# Shaping a nanobody against a death-on-curing toxin

The target is a type II toxin-antitoxin system death-on-curing family toxin from Gemmatimonadota: MRAEPRWLTESTLLAIHAQQIERFGGAHGVLDQNVVLSALARPQQRWSYDESANLADFAAAYLVGFARSQGFNDGNKRTGLACALVFLALNGAALHVNGAELYAITMKVATNQAGDVEVAAYLRERLP

The binder starts as this nanobody: QVQLVETGGGLVQPGGSLRLSCTASGFSISDDYVHWVRQAPGKGLEWLSGIYRGGGSIFYADSVKGRFTISRDNAKNTLYLQMNSLQPDDTAVYFCAKLDYLSLYTVRLYWGQGTQVTVSS

Predicted complex (target, then binder):
Amino acid sequence: MRAEPRWLTESTLLAIHAQQIERFGGAHGVLDQNVVLSALARPQQRWSYDESANLADFAAAYLVGFARSQGFNDGNKRTGLACALVFLALNGAALHVNGAELYAITMKVATNQAGDVEVAAYLRERLP
Amino acid sequence: QVQLVETGGGLVQPGGSLRLSCTASGFSISDDYVHWVRQAPGKGLEWLSGIYRGGGSIFYADSVKGRFTISRDNAKNTLYLQMNSLQPDDTAVYFCAKLDYLSLYTVRLYWGQGTQVTVSS
């Protein structure tokens, strides 16, 4: 029997983004609500059609979805990373990785050098 | 050791009020980003409100804006959530939460055991 993960909600996403802007600077605000909601929905959609997908796949979907999008005025890459980490934490998974590595993979996603598969594989190797 | 302990939950009738407390140890709430979150049965985690160190900014989710008020007492290292005009949809376990970003090390999410709020006629 497959347990459904705890998903991020829009309110949680907006709180994560606000914290990223407050901590690291940038402009608050949503540039494109449809893009934000689409990125937010990606992991639940993956869950619905891929029974083999696990927490690493869902976290990767959040990271890639937000990091490649321009849904927020600022902090899209940082928000993508933060969403992935918060999702994993809410589901009882903790990454064993340094922040420089996390930032580097996020930058590769943003420059189209890594996608969902590569990020999921990376995360899977660093989950307990 | 970082710890967060929520108290003040209980049973309340629709339209009623409750005040939740979150006592922090192992860090100073005046120097950090601390939030209230909740989880209703069968729902995802909803981030309700937060007080941010920089600039003193306060965030509220649309679902609670105007009804809930976040505050803190730095001397007591305690975060508060005043909840007014409670409705059955506010029934949930309420947590205070801290998300630490360690730039070169680990990212940690801390939250307490939570406190149950039940709104029922």

The site is mostly helical. Along the target's stretch from Ser11 to Arg23, the binder places framework Trp47 and residues from all three CDR loops. Binder Val107, Leu109 and Trp111 cover a hydrophobic patch of target Leu85, Ala89 and Leu90.

Numbering is sequential along each chain, not by an antibody scheme. All structures and effects on binding are computed, not measured. Each trial makes swaps in the parent, the best binder so far.

## Trial 1

Problem: What does I58L/L104E do?

Solution: The modelled interface improves, and both swaps carry forward. Binder Leu104 has no steady contact, whereas Glu104 lies against target Phe24, forms a salt bridge with target Arg78 and makes a backbone hydrogen bond to target Gln20. Binder position 58 lacks a steady partner either way, so Glu104 is the likelier contributor, though it is not tested alone.

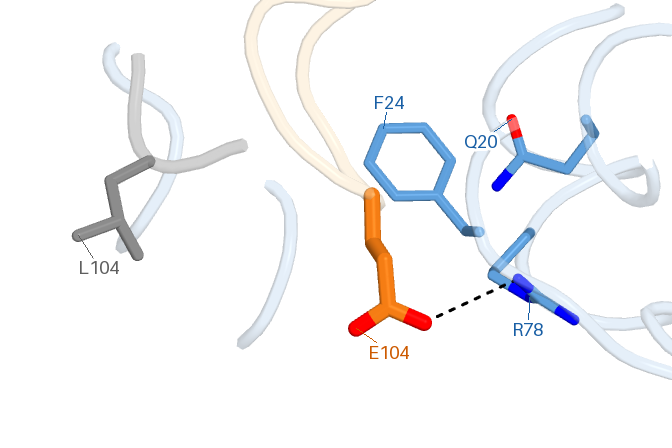
L104E, old side chain gray and new orange, with target Gln20, Phe24 and Arg78 in blue. Each close-up shows one of several predicted models, with close polar atoms joined by dashes; only those that persist from model to model count as bonds in the text.

## Trial 2

Problem: How does H35D/Y101N/E104Q/L109Y fare?

Solution: It is predicted to impair binding severely, and no reliable pose emerges. In the parent, His35 hydrogen-bonds to target Gln19, Tyr101 covers the surrounding helix, Glu104 pairs with target Arg78, and Leu109 meets the hydrophobic patch. With all four altered, no single swap can be blamed.

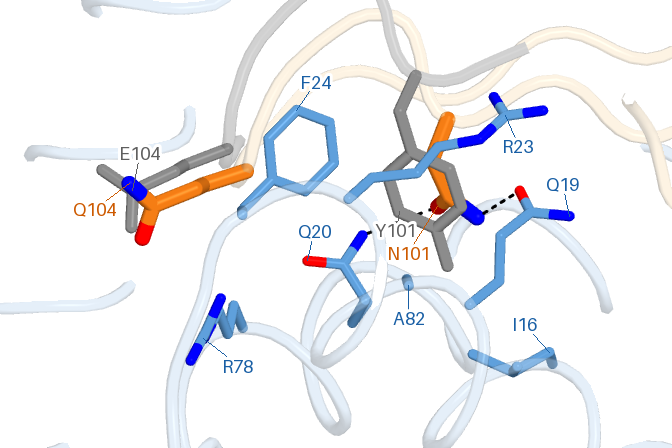
Y101N/E104Q with target Gln19, Phe24 and Arg78.

## Trial 3

Problem: What follows from L99D/Y101F in CDR3?

Solution: The pair is predicted to destabilize the complex greatly, leaving the binder's placement uncertain. The parent's Leu99 rests on target Ile16 and Gln19, where aspartate could bury a charge. Phenylalanine, meanwhile, lacks the hydroxyl that binder Tyr101 offers to the backbone of target Ile16.

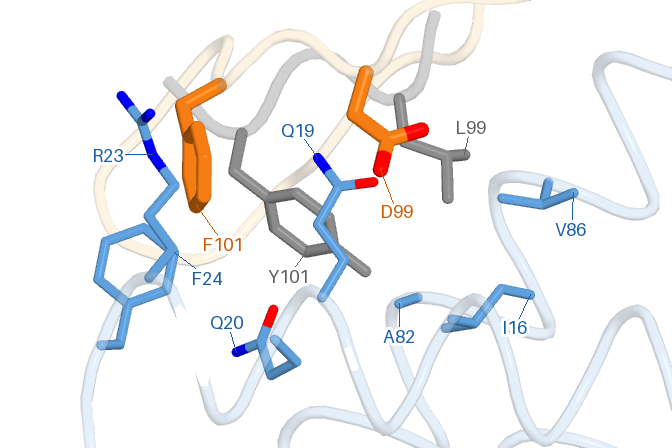
L99D/Y101F with target Ile16, Gln19 and Phe24.

## Trial 4

Problem: What is the effect of Y105K in CDR3?

Solution: The modelled interface deteriorates. Binder Tyr105 lies against target Arg78, Leu81, Tyr103 and Thr106. The variant cannot be placed reliably, but lysine plausibly gives up broad ring packing while bringing a positive charge near target Arg78.

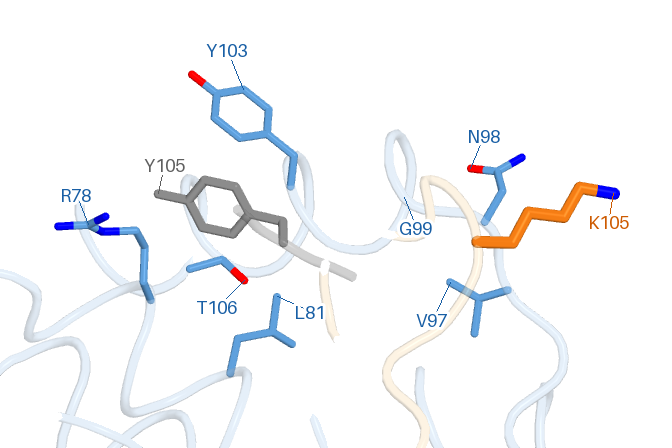
Y105K with target Arg78, Leu81 and Tyr103.

## Trial 5

Problem: How does Y33T/S103M compare with the parent?

Solution: It is predicted to impair binding. In CDR1, binder Tyr33 spans target Gln19, Glu22 and Arg23, while threonine reaches only Gln19. Binder Val107 and Trp111 also lose contacts. Binder position 103 merely grazes target Phe24 before and after, so the missing ring is the more probable cause.

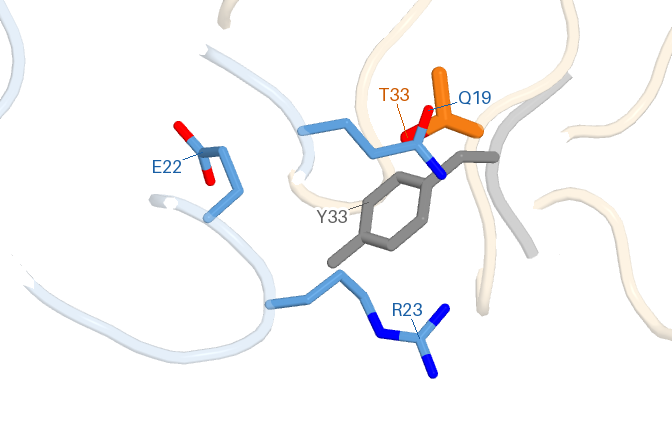
Y33T with target Gln19, Glu22 and Arg23.

## Trial 6

Problem: What does Y101F do alone?

Solution: Predicted binding is about the same, and the parent stays. Binder Phe101 loses the hydrogen bond to target Ile16, but still covers target Gln19, Gln20 and Phe24 and adds Ala82. The hydroxyl appears dispensable, which points to L99D as the main liability in trial 3.

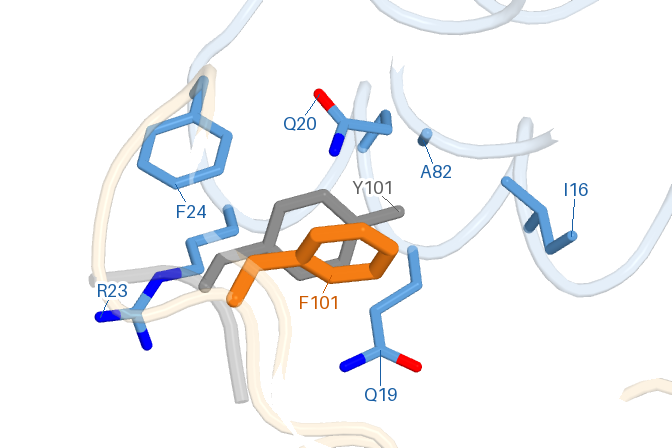
Y101F with target Ile16, Phe24 and Ala82.

## Trial 7

Problem: What happens with E104H?

Solution: The modelled interface holds roughly level, so the parent is retained. Binder His104 still lies on target Phe24 and Arg78, without the salt bridge or the bond to target Gln20. Contact from a polar side chain may therefore matter more here than negative charge.

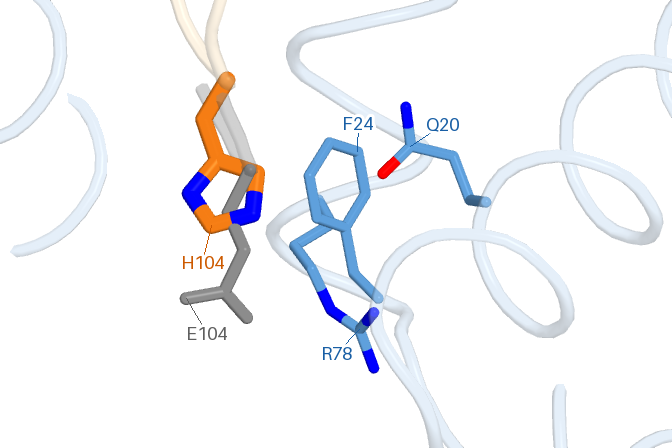
E104H with target Gln20, Phe24 and Arg78.

## Trial 8

Problem: Where does Y33N/V107K lead?

Solution: The modelled interface deteriorates sharply, with no trustworthy pose. Asparagine removes the binder's ring over target Gln19, Glu22 and Arg23. Lysine puts a long, charged chain where binder Val107 meets nonpolar target Ala82 and Leu85. Either could be costly.

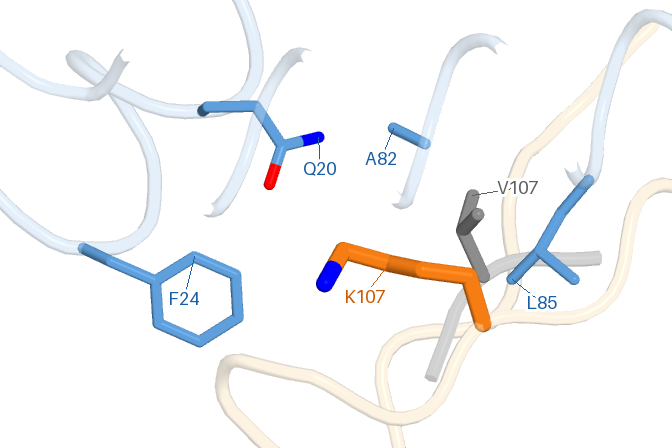
V107K with target Ala82 and Leu85.

## Trial 9

Problem: What comes of Y33L/Y101L/S103T/T106H?

Solution: These swaps are predicted to destabilize the complex, and the new geometry is uncertain. The parent's Ser103 and Thr106 only brush the target, while its Tyr33 and Tyr101 both press on target Gln19 and Arg23. Leucine may be a poor substitute for those flat rings, although the effects cannot be separated.

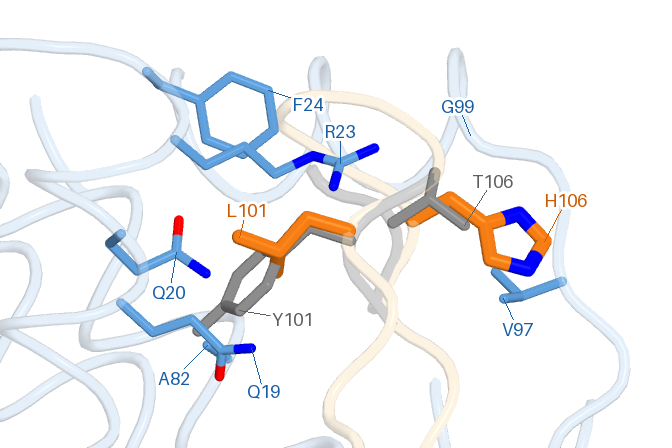
Y101L/T106H with target Gln19, Phe24 and Gly99.

## Trial 10

Problem: How does Y52K in CDR2 fare?

Solution: It is predicted to improve binding greatly, and the variant becomes the parent. Both side chains lie against target Glu22. Lysine's positive charge plausibly suits that acidic neighbour, though no salt bridge appears. In the binder's framework, Trp47 gains a hydrogen bond to target Thr12, while Leu45 loses its backbone bond there and gains contact with target Arg6.

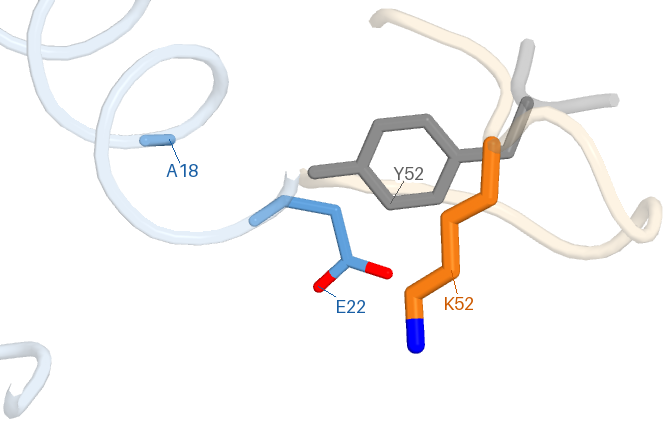
Y52K with target Ala18 and Glu22.

## Trial 11

Problem: What does Y101F/L102P/S103N/T106S do in CDR3?

Solution: The set is predicted to stabilize the complex and carries forward. Binder Phe101 sits among target Gln19, Phe24, Ala82 and Val86. The backbone hydrogen bond to target Arg23 passes from binder position 101 to Pro102, where leucine had no steady contact. Binder Asn103 and Ser106 remain peripheral. Since Y101F alone is neutral in an earlier parent, proline may help by shaping the loop, but no variant isolates it.

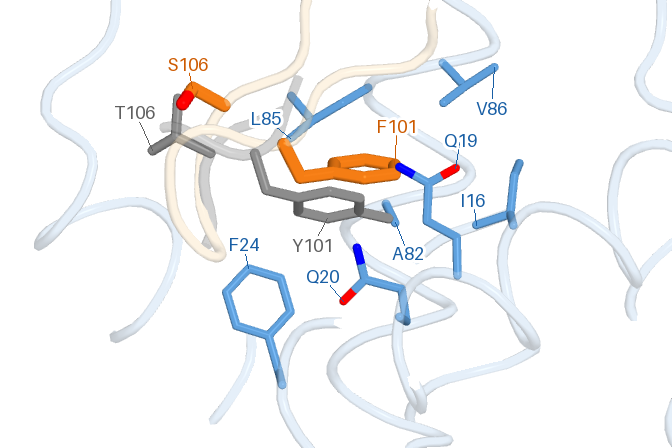
Y101F/T106S with target Phe24, Ala82, Leu85 and Val86.

## Trial 12

Problem: What is the effect of K52Y in this parent?

Solution: The modelled interface deteriorates. The restored tyrosine finds no steady partner, whereas binder Lys52 touches target Glu22. Binder Leu58, which by now reaches the target, loses contact with target Ala18 and Gln19. This supports the value of lysine even with a changed CDR3.

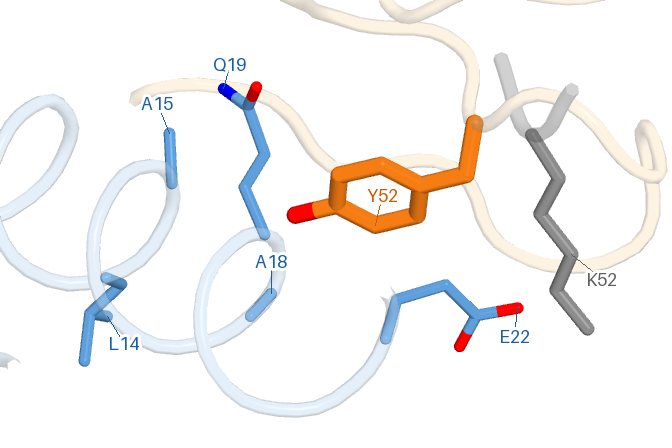
K52Y with target Ala18, Gln19 and Glu22.

## Trial 13

Problem: What follows from S28T in CDR1?

Solution: Predicted binding is essentially unchanged, and the swap is not kept. Neither serine nor threonine steadily touches the target, so the extra methyl group presumably has nothing to act on.

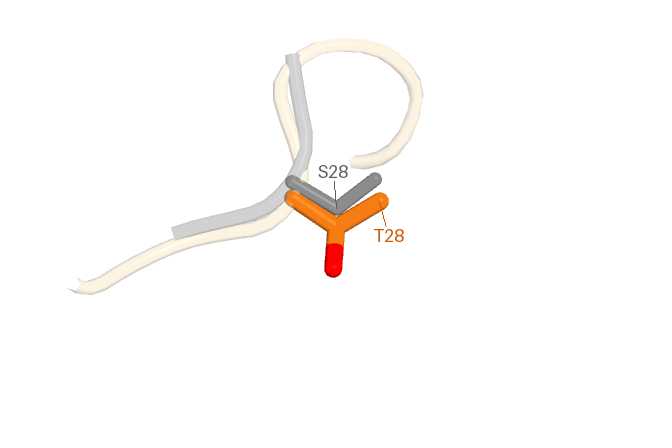
S28T, with no target residue near enough to draw.

## Trial 14

Problem: How does R53Q/L58D/L99I/S106A compare?

Solution: It is predicted to destabilize the complex markedly. Binder Gln53 removes a like charge near target Arg23, but also the packing there. Binder Asp58 loses leucine's contacts with target Ala18, Gln19 and Glu22, and may be repelled by that glutamate. Binder Ile99 keeps the backbone bond to target Gln19 without the packing, while Ala106, like serine, only skims target Leu85. The accumulated loss of packing is a plausible cause.

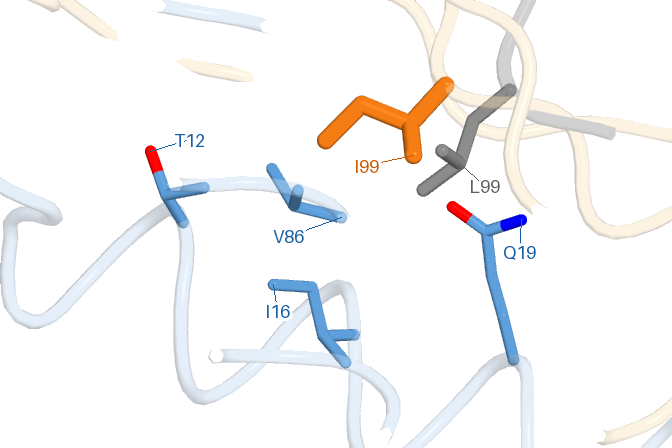
L99I with target Ile16, Gln19 and Val86.

## Trial 15

Problem: What happens with F101L/N103D?

Solution: The pair is predicted to impair binding. Binder Leu101 touches target Gln20 and makes a backbone bond to target Arg23, but loses the ring's contacts with target Gln19, Phe24, Ala82 and Val86. Binder Asp103 stays at the fringe, suggesting that the lost ring matters more.

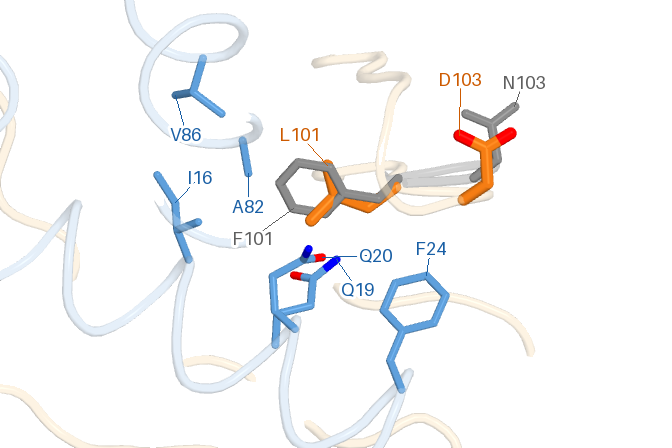
F101L/N103D with target Gln20, Phe24, Ala82 and Val86.

## Trial 16

Problem: Where does F59V/D100N/F101L/L109Y lead?

Solution: The modelled interface deteriorates greatly, and the pose is unresolved. The binder loses the Phe59 ring on target Ala15, the Phe101 ring, and a charge that hardly reaches target Gln19. It also gains bulk where its Leu109 meets target Leu90. Lost packing and crowding could both contribute.

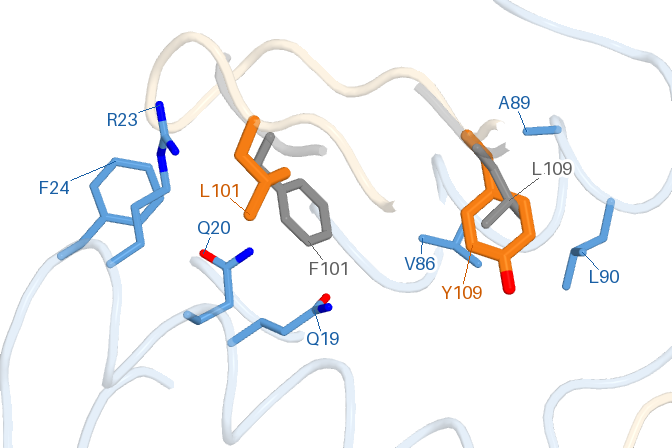
F101L/L109Y with target Phe24, Val86 and Leu90.

## Trial 17

Problem: What comes of Y33S/Y105W/V107Y/L109I?

Solution: It is predicted to impair binding severely, with no dependable pose to explain why. Serine removes the ring of binder Tyr33. Larger residues replace binder Tyr105, by target Gly99 and Tyr103, and binder Val107, on target Leu85, while isoleucine changes the shape facing target Leu90. Any of these might spoil the fit.

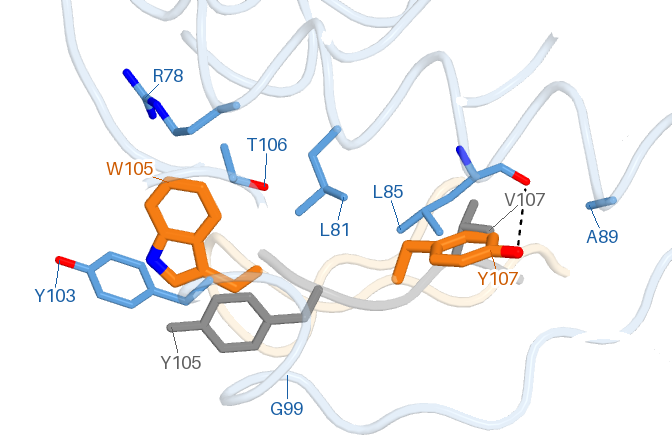
Y105W/V107Y with target Leu85, Gly99 and Tyr103.

## The resulting design

The best design comes from trial 11: QVQLVETGGGLVQPGGSLRLSCTASGFSISDDYVHWVRQAPGKGLEWLSGIKRGGGSLFYADSVKGRFTISRDNAKNTLYLQMNSLQPDDTAVYFCAKLDFPNEYSVRLYWGQGTQVTVSS

It carries Y52K/I58L/Y101F/L102P/S103N/L104E/T106S. Its predicted binding is far better than that of the starting nanobody, and its interface is modelled with moderate confidence.

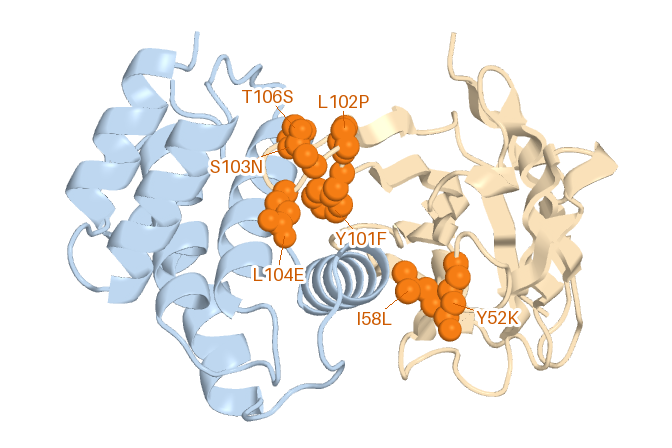
The final complex, target pale blue and binder pale orange, with side chains that differ from the start as orange spheres.

## What this target wants

The predictions favor broad coverage of the target helix around Gln19, Glu22 and Arg23. The clearest preference is for lysine over tyrosine at binder position 52, beside target Glu22. Grouped swaps suggest keeping aromatic rings at binder positions 33 and 101, where the latter needs no hydroxyl, and leucines at 58 and 99. Binder His35, Trp47 and Pro102 supply hydrogen bonds, though none is tested alone.

Further along the binder's CDR3, the predictions favor glutamate or histidine at 104 against target Phe24 and Arg78, and tyrosine over lysine at 105. Binder Val107 and Leu109 appear well sized for target Leu85 and Leu90.

They disfavor designs that shrink the contacting rings, put charge at binder positions 58, 99 or 107, or add bulk over the hydrophobic patch, although most of that evidence comes from swaps made together.